Client: What is the target, and where does the binder sit?

Consultant: It is an AraC family transcriptional regulator from Pseudomonas, possibly just one domain of it. The site lies in the C-terminal half of the sequence, across helices and their adjoining loops.

Client: The target sequence is: MENEHQDSAQRSAPAVTGGLAPWRLELVKQQILTDLSKKISVPELAQSCALSRSHFSRAFKRSTGMSPQDWIRHQRIAQAQQLIQHSSLTLTQISAECGFFDQAHFSHMFTKTAGTNPAIWRFQALAAVVA

The starting design, a 76-residue minibinder, is: MTPEEAQAAFDAMPPERFAALAEEMIASIERGDYDPEDAKALVGREYPEFDDYDPDDLFNVFLIRLRAYIKRRRAQ

Modelled complex:
Amino acid sequence: MENEHQDSAQRSAPAVTGGLAPWRLELVKQQILTDLSKKISVPELAQSCALSRSHFSRAFKRSTGMSPQDWIRHQRIAQAQQLIQHSSLTLTQISAECGFFDQAHFSHMFTKTAGTNPAIWRFQALAAVVA
Amino acid sequence: MTPEEAQAAFDAMPPERFAALAEEMIASIERGDYDPEDAKALVGREYPEFDDYDPDDLFNVFLIRLRAYIKRRRAQ
């Protein structure tokens, strides 16, 4: 029934068809965000929702617009940006803190997301504070 | 060379050598006439003993030290 979420008289946002219920999506997001530095198992996330991995991945993508793996990487880069701005950690330390395999992989994924490599990004962030 | 070894090398250098470049870079930023690649190149030229170290890694180590320097400068 394609108009269920359009036809609702409720004052709250409806769930996305084929997605995770909003409360479940928030629990999964919180589970991921508990410790980005550790390995995060998509099969275990799916199991916590009583879904197969393939069903979970599709539902998560319907709800968020991206796969669970891509969403996790996005959060890790956002955390890295916070650490660059608010700490004196080295890029090696930030890579490990954010759960990347090694610094080279971290730098590649960071550049893809942020548009500049982490060292240049650090300079730009520092310069904005000085100016 | 590891990032930790580069940090140790900065710890061993005369503090006034670091401070001279730090003040030059702060002044350039305040004037608004500095781009990041020029800043990175300046750091590489001012510390030639690191010429076999990755320029991005050297710049990152310098920037960590610069951030601490700026905090001390503001705290007086």
């Amino acid at each position: 029934m394609e108009n269920e979420h359009q036809d609702s008289a409720q004052r709250s946002a409806p769930a996305v068809t084929g997605g995770l219920a909003p409360w479940r999506l928030e629990l999964v997001k919180q589970q991921i965000l508990t410790d980005l530095s550790k390995k995060i198992s998509v099969p275990e996330l799916a199991q916590s929702c009583a879904l197969s991995r393939s069903h979970f991945s599709r539902a998560f993508k319907r709800s968020t617009g991206m796969s669970p793996q891509d969403w996790i990487r996005h959060q890790r880069i956002a955390q890295a940006q916070q650490l660059i701005q608010h700490s004196s950690l080295t890029l090696t330390q930030i890579s490990a803190e954010c759960g990347f395999f090694d610094q080279a992989h971290f730098s590649h994924m960071f550049t893809k997301t942020a548009g500049t490599n982490p060292a240049i990004w650090r300079f730009q962030a520092l310069a904005a504070v000085v100016a | 060379m590891t990032p930790e070894e580069a940090q140790a090398a900065f710890d061993a250098m005369p503090p006034e050598r670091f401070a001279a470049l730090a003040e030059e870079m702060i002044a350039s930023i305040e004037r608004g006439d500095y781009d990041p690649e020029d800043a990175k190149a300046l750091v590489g030229r001012e510390y030639p003993e690191f010429d076999d170290y990755d320029p991005d890694d050297l710049f990152n180590v310098f920037l960590i030290r610069l951030r601490a320097y700026i905090k001390r400068r503001r705290a007086q």

How do they meet?

Consultant: The binder's fourth helix runs along the site, touching the target's Arg122, Phe123 and Leu126, while its second and third helices also approach Phe123. All structures and effects I describe are model-based predictions, untested by experiment. Each candidate is compared with the parent sequence, the best design up to that point, and every replacement is in the binder.

Client: What does P36S do?

Consultant: Predicted affinity stays about the same. Pro36, in the binder's third helix, rests against the target's Ile120, Phe123 and Gln124. Serine keeps the first two contacts and hydrogen-bonds to Gln124, suggesting that the proline ring is dispensable. The parent sequence stays.

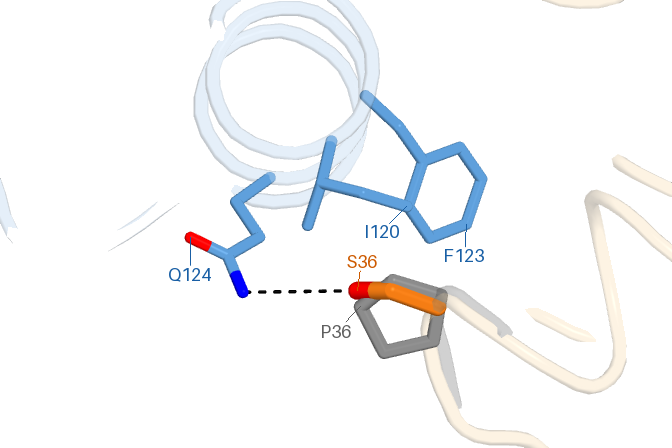
P36S beside the target's Ile120, Phe123 and Gln124, with the old side chain gray, the new one orange and target residues blue. Dashes in these pictures mark polar contacts in a single prediction; the text counts only contacts that most of the models share.

Client: And E4Y?

Consultant: It is predicted to bind about as well, and is not kept. Neither glutamate nor tyrosine at this first-helix position makes lasting contact with the target.

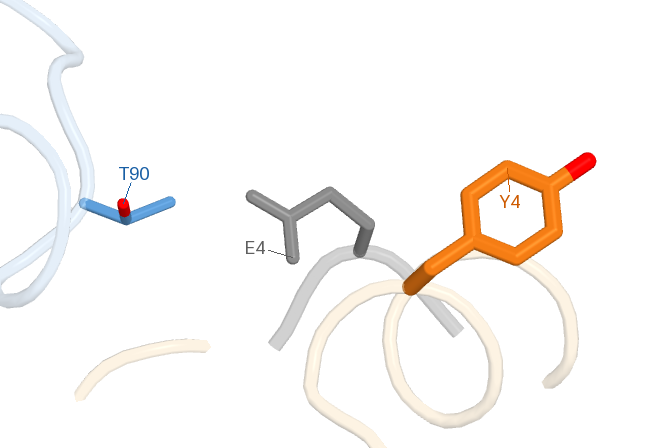
E4Y, shown with the target's Thr90.

Client: What about F59W with L63Q?

Consultant: This candidate is expected to be a much weaker binder. In the fourth helix, Phe59 lies against the target's Ala119, Ile120 and Phe123, and Leu63 against its Arg122 and Phe123. With a larger ring and a polar amide in their places, no reliable bound arrangement emerges. Either could disturb this largely nonpolar patch.

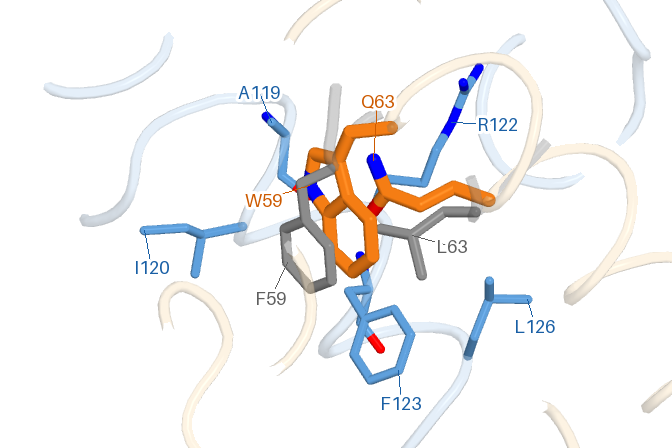
F59W and L63Q with the target's Ala119, Ile120, Arg122, Phe123 and Leu126.

Client: How does P36F with D56N fare?

Consultant: The pair is predicted to weaken binding. The binder's Pro36 touches the target's Ile120, Phe123 and Gln124, and its Asp56 hydrogen-bonds to the target's Asn117. The candidate's placement is uncertain. Phenylalanine may be too bulky where serine fits, or the loss of aspartate's charge may matter.

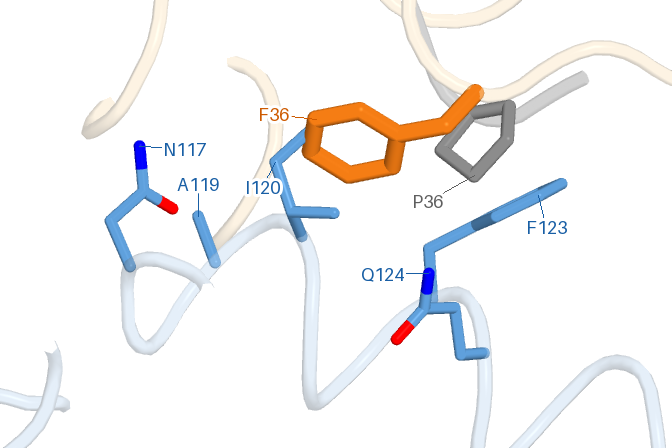
P36F laid onto the parent sequence's pose, near the target's Ile120, Phe123 and Gln124.

Client: And P3L with F59M?

Consultant: Predicted affinity falls sharply, with no dependable pose. The binder's Pro3 only grazes the target's Thr92, whereas its Phe59 is well engaged. I suspect flexible methionine cannot stand in for the flat ring against the target's Phe123, though neither replacement is isolated.

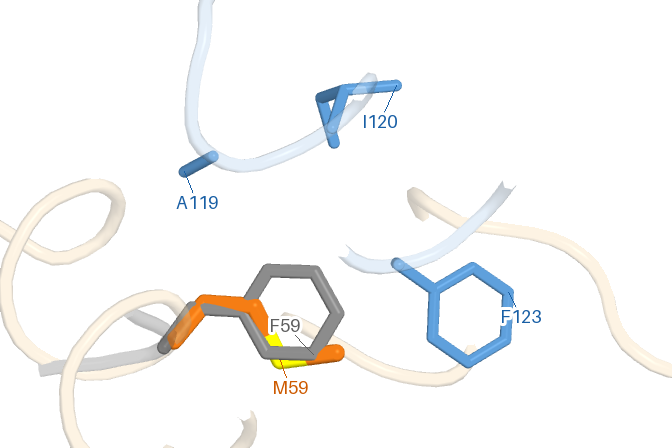
F59M laid onto the parent sequence's pose, with the target's Ala119, Ile120 and Phe123.

Client: What happens with I64G and L66P?

Consultant: They are predicted to impair binding severely, and the complex becomes uncertain. The binder's Ile64 nestles against the target's Ser88, Thr90 and Arg122, and its Leu66 meets the target's Leu126. Glycine removes a side chain and proline lacks a backbone hydrogen-bond donor, so the fourth helix itself may suffer.

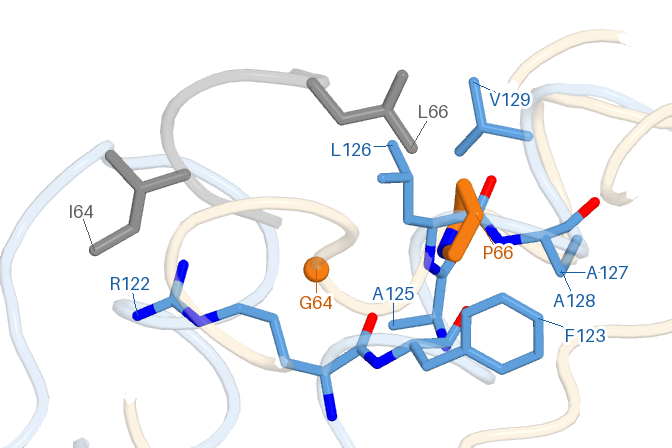
I64G and L66P laid onto the parent sequence's pose, near the target's Arg122, Phe123 and Leu126.

Client: What about F59W alone?

Consultant: It is predicted to bind far worse, again without a trustworthy pose. This replacement is therefore damaging even without L63Q. Tryptophan is aromatic too, but its double ring probably does not fit the space phenylalanine occupies beside the target's Ala119, Ile120 and Phe123.

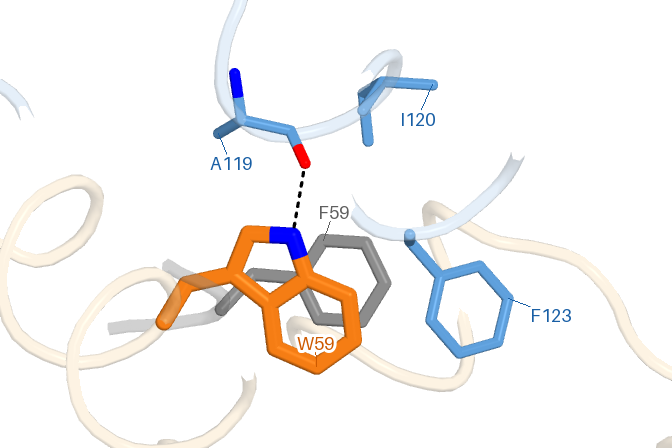
F59W with the target's Ala119, Ile120 and Phe123.

Client: And I64E?

Consultant: The candidate is expected to be a weaker binder. Isoleucine covers the target's Ser88, Thr90 and Arg122, while the glutamate version has no well-defined placement. A nearby arginine does not guarantee that an acid helps; this spot seems to favor nonpolar packing.

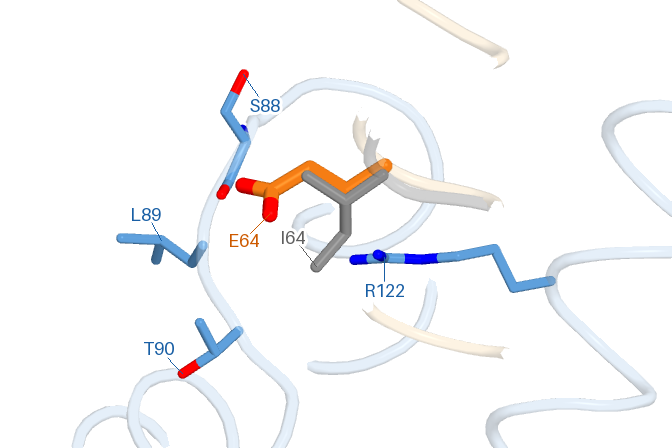
I64E with the target's Ser88, Leu89, Thr90 and Arg122.

Client: What does N60D do?

Consultant: Predicted affinity rises sharply. Asn60, in the binder's fourth helix, touches the target's Leu91 and hydrogen-bonds to its Arg122. Aspartate keeps the Leu91 contact, lies against Arg122 and forms a salt bridge with it. The shape hardly changes, so the likely gain is a negative charge placed where the arginine already reaches. This candidate becomes the parent sequence.

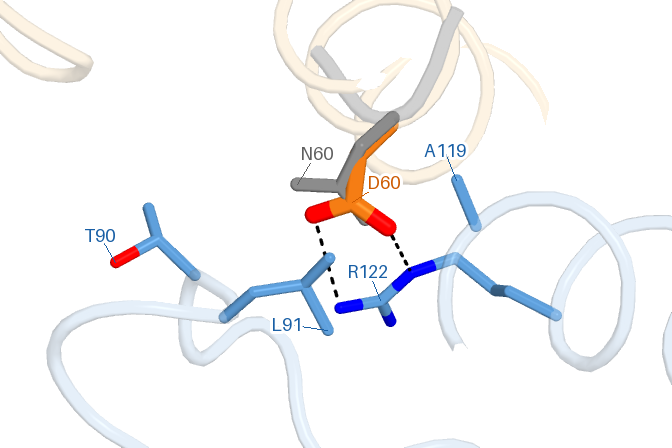
N60D with the target's Thr90, Leu91, Ala119 and Arg122.

Client: How about I29Y with A39V?

Consultant: The pair is predicted to weaken binding greatly. Ile29, in the binder's second helix, touches the target's Phe123, Ala127 and Val130. Tyrosine keeps these, reaches Leu126 and hydrogen-bonds to the Phe123 backbone. In the third helix, valine meets Phe123 as Ala39 does. Although other contacts appear, the binder's Asp56 loses the target's Asn117, and its Phe59 loses Ile120. The added bulk may shift the binder out of register.

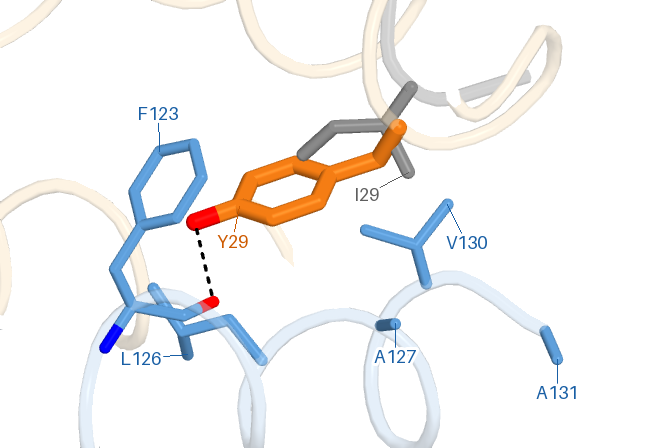
I29Y with the target's Phe123, Leu126, Ala127 and Val130.

Client: And P3K with I64L?

Consultant: This candidate is predicted to bind worse. The binder's Pro3 now rests on the target's Thr90, which lysine only brushes. Leucine keeps the partners of Ile64, but the binder's Arg67 loses its hydrogen bond to the target's Gln85 backbone. Altered branching might nudge the helix, though the lysine could equally be responsible.

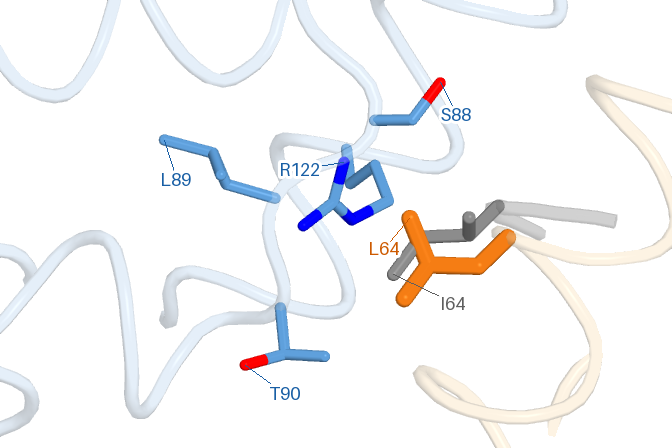
I64L with the target's Ser88, Leu89, Thr90 and Arg122.

Client: What about L63R?

Consultant: It is expected to be a far weaker binder, with no convincing pose. Leucine fits against the target's Arg122 and Phe123. Arginine would bring a long, positively charged side chain into that packed space, beside another positive charge, which plausibly explains the loss.

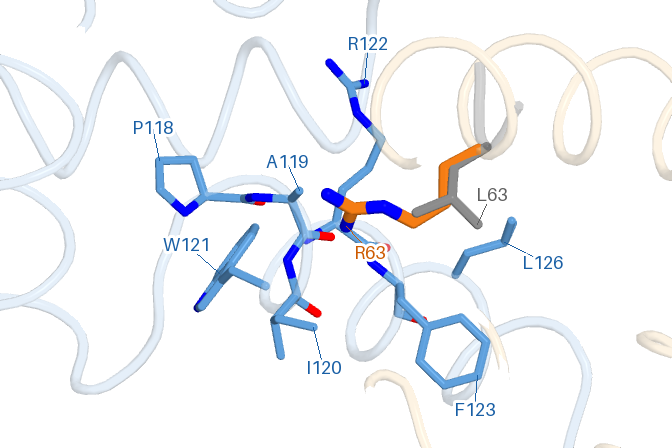
L63R laid onto the parent sequence's pose, near the target's Ala119, Arg122, Phe123 and Leu126.

Client: And A39G?

Consultant: Predicted affinity falls steeply. Alanine's methyl group touches the target's Phe123, and glycine makes no lasting contact. The binder's Tyr34 also loses the target's Ala127, and its Phe59 loses Ala119. That one methyl may both complete the packing around Phe123 and steady the third helix.

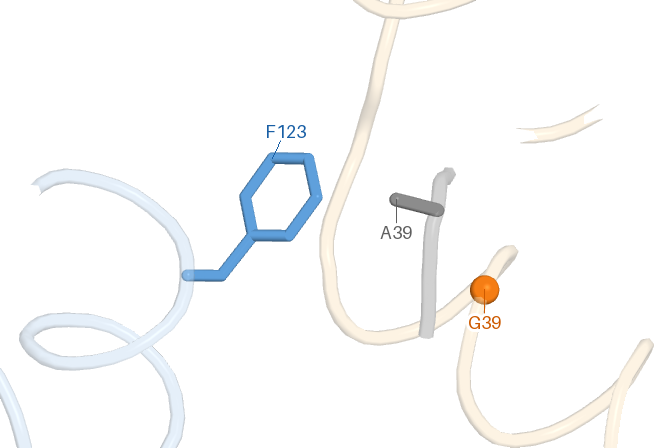
A39G with the target's Phe123.

Client: How does A39L with L63F fare?

Consultant: Together they are predicted to impair binding heavily, leaving the placement unresolved. Both original side chains touch the target's Phe123, and both replacements are larger. Crowding is a reasonable guess, but the pair cannot show which is responsible.

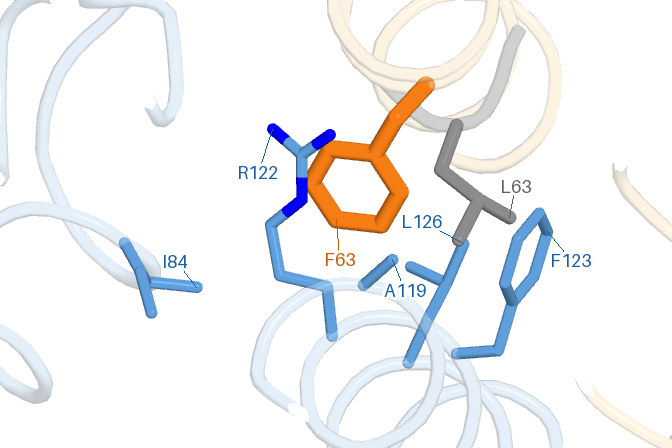
L63F with the target's Ile84, Ala119, Arg122, Phe123 and Leu126.

Client: What about D56E with F59Y?

Consultant: This candidate is predicted to bind much worse. Glutamate loses the hydrogen bond from Asp56 to the target's Asn117, and tyrosine holds none of the Phe59 contacts. The binder's Pro36 and Ala39 also come away from the target's Ile120 and Phe123, respectively, while new contacts form elsewhere. The longer acid or the added hydroxyl may displace the binder.

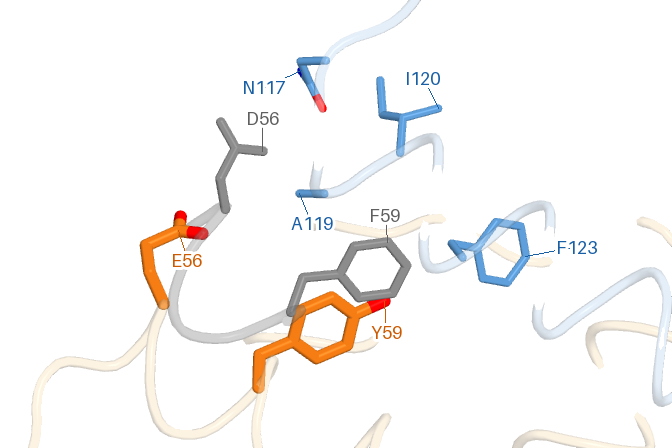
D56E and F59Y with the target's Asn117, Ala119, Ile120 and Phe123.

Client: And A8R?

Consultant: Predicted affinity is essentially unchanged, so the parent sequence stays. Neither alanine nor arginine at this first-helix position engages the target consistently.

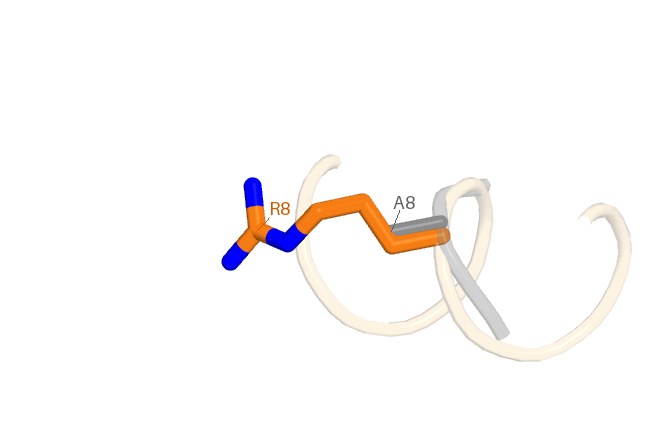
A8R, with no target residue close enough to draw.

Client: What does L63F do alone?

Consultant: It is predicted to weaken binding greatly, with no reliable pose, even without A39L. Phenylalanine is hydrophobic like leucine, so the space against the target's Arg122 and Phe123 appears to select for shape as well.

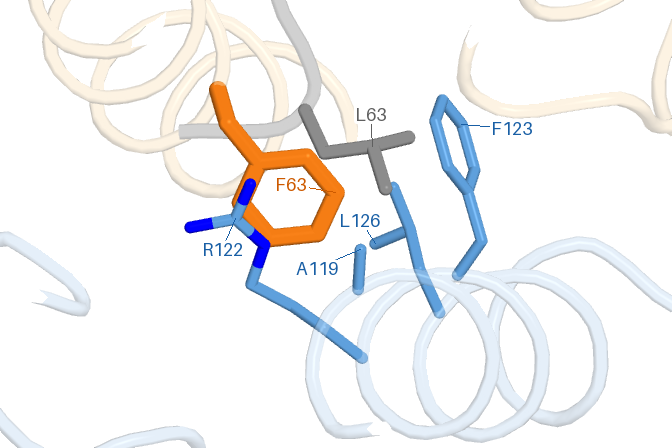
L63F with the target's Ala119, Arg122, Phe123 and Leu126.

Client: And I70L?

Consultant: It is expected to be a comparable binder, and is not kept. Ile70, late in the binder's fourth helix, leans on the target's Leu126, while leucine only skims Leu126 and Val130. This edge of the interface seems more forgiving.

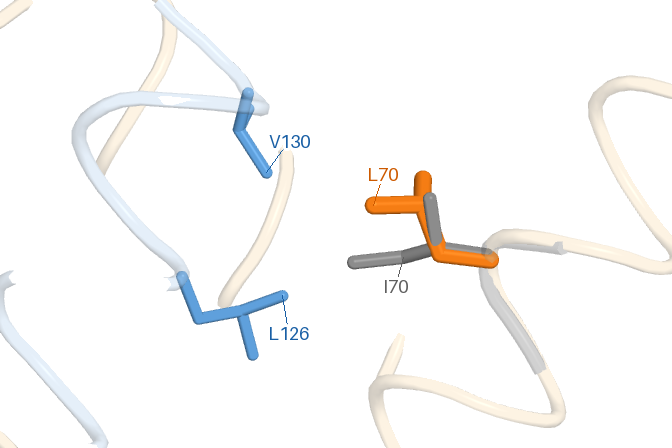
I70L with the target's Leu126 and Val130.

Client: What about A6I with P36G?

Consultant: The pair is predicted to improve binding. Position 6, in the first helix, has no lasting target contact before or after. Glycine gives up proline's contact with the target's Gln124 and only grazes Ile120 and Phe123. Meanwhile, the binder's Glu37 settles against the target's Ile120, and its Asp56 against Ala119. Removing the ring may let the third helix reseat, but neither replacement can take the credit alone. Both are carried forward.

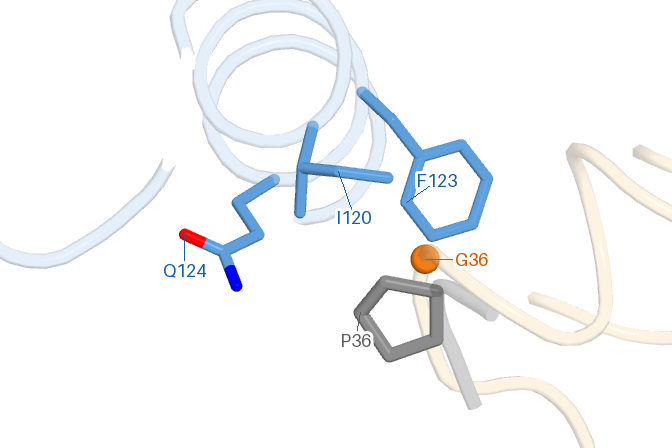
P36G with the target's Ile120, Phe123 and Gln124.

Client: Which design comes out best overall?

Consultant: The one carrying A6I, P36G and N60D. It is expected to be a much stronger binder than the starting design, and its interface is modelled with confidence. Its sequence is: MTPEEIQAAFDAMPPERFAALAEEMIASIERGDYDGEDAKALVGREYPEFDDYDPDDLFDVFLIRLRAYIKRRRAQ

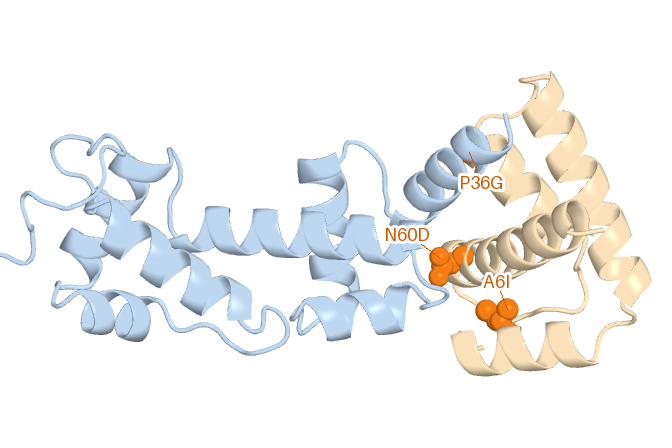
The final complex, with the target pale blue, the binder pale orange and side chains that differ from the start as orange spheres.

Client: So what does this target want from a binder?

Consultant: The predictions favor a closely fitted nonpolar cluster around the target's Phe123, made from the binder's Met25, Ile29, Ala39, Phe59 and Leu63. Single replacements argue for phenylalanine over tryptophan at 59, leucine over arginine or phenylalanine at 63, and alanine over glycine at 39.

Beside that cluster, they favor aspartate at binder position 60 to pair with the target's Arg122, and isoleucine at 64 against its Ser88 and Thr90. The binder's Leu66 and Ile70 cover the target's Leu126, with leucine tolerated at 70. Hydrogen bonds line the edges: the binder's Asp56 reaches the target's Asn117, its Arg67 the backbone of Gln85 and Ser87, and its Arg74 the backbone of Val129. Small residues appear acceptable at binder position 36, and positions 4 and 8 seem permissive.

The predictions disfavor extra bulk around the target's Phe123, an arginine at binder position 63 or a glutamate at 64, and probably helix-breaking residues within the fourth helix.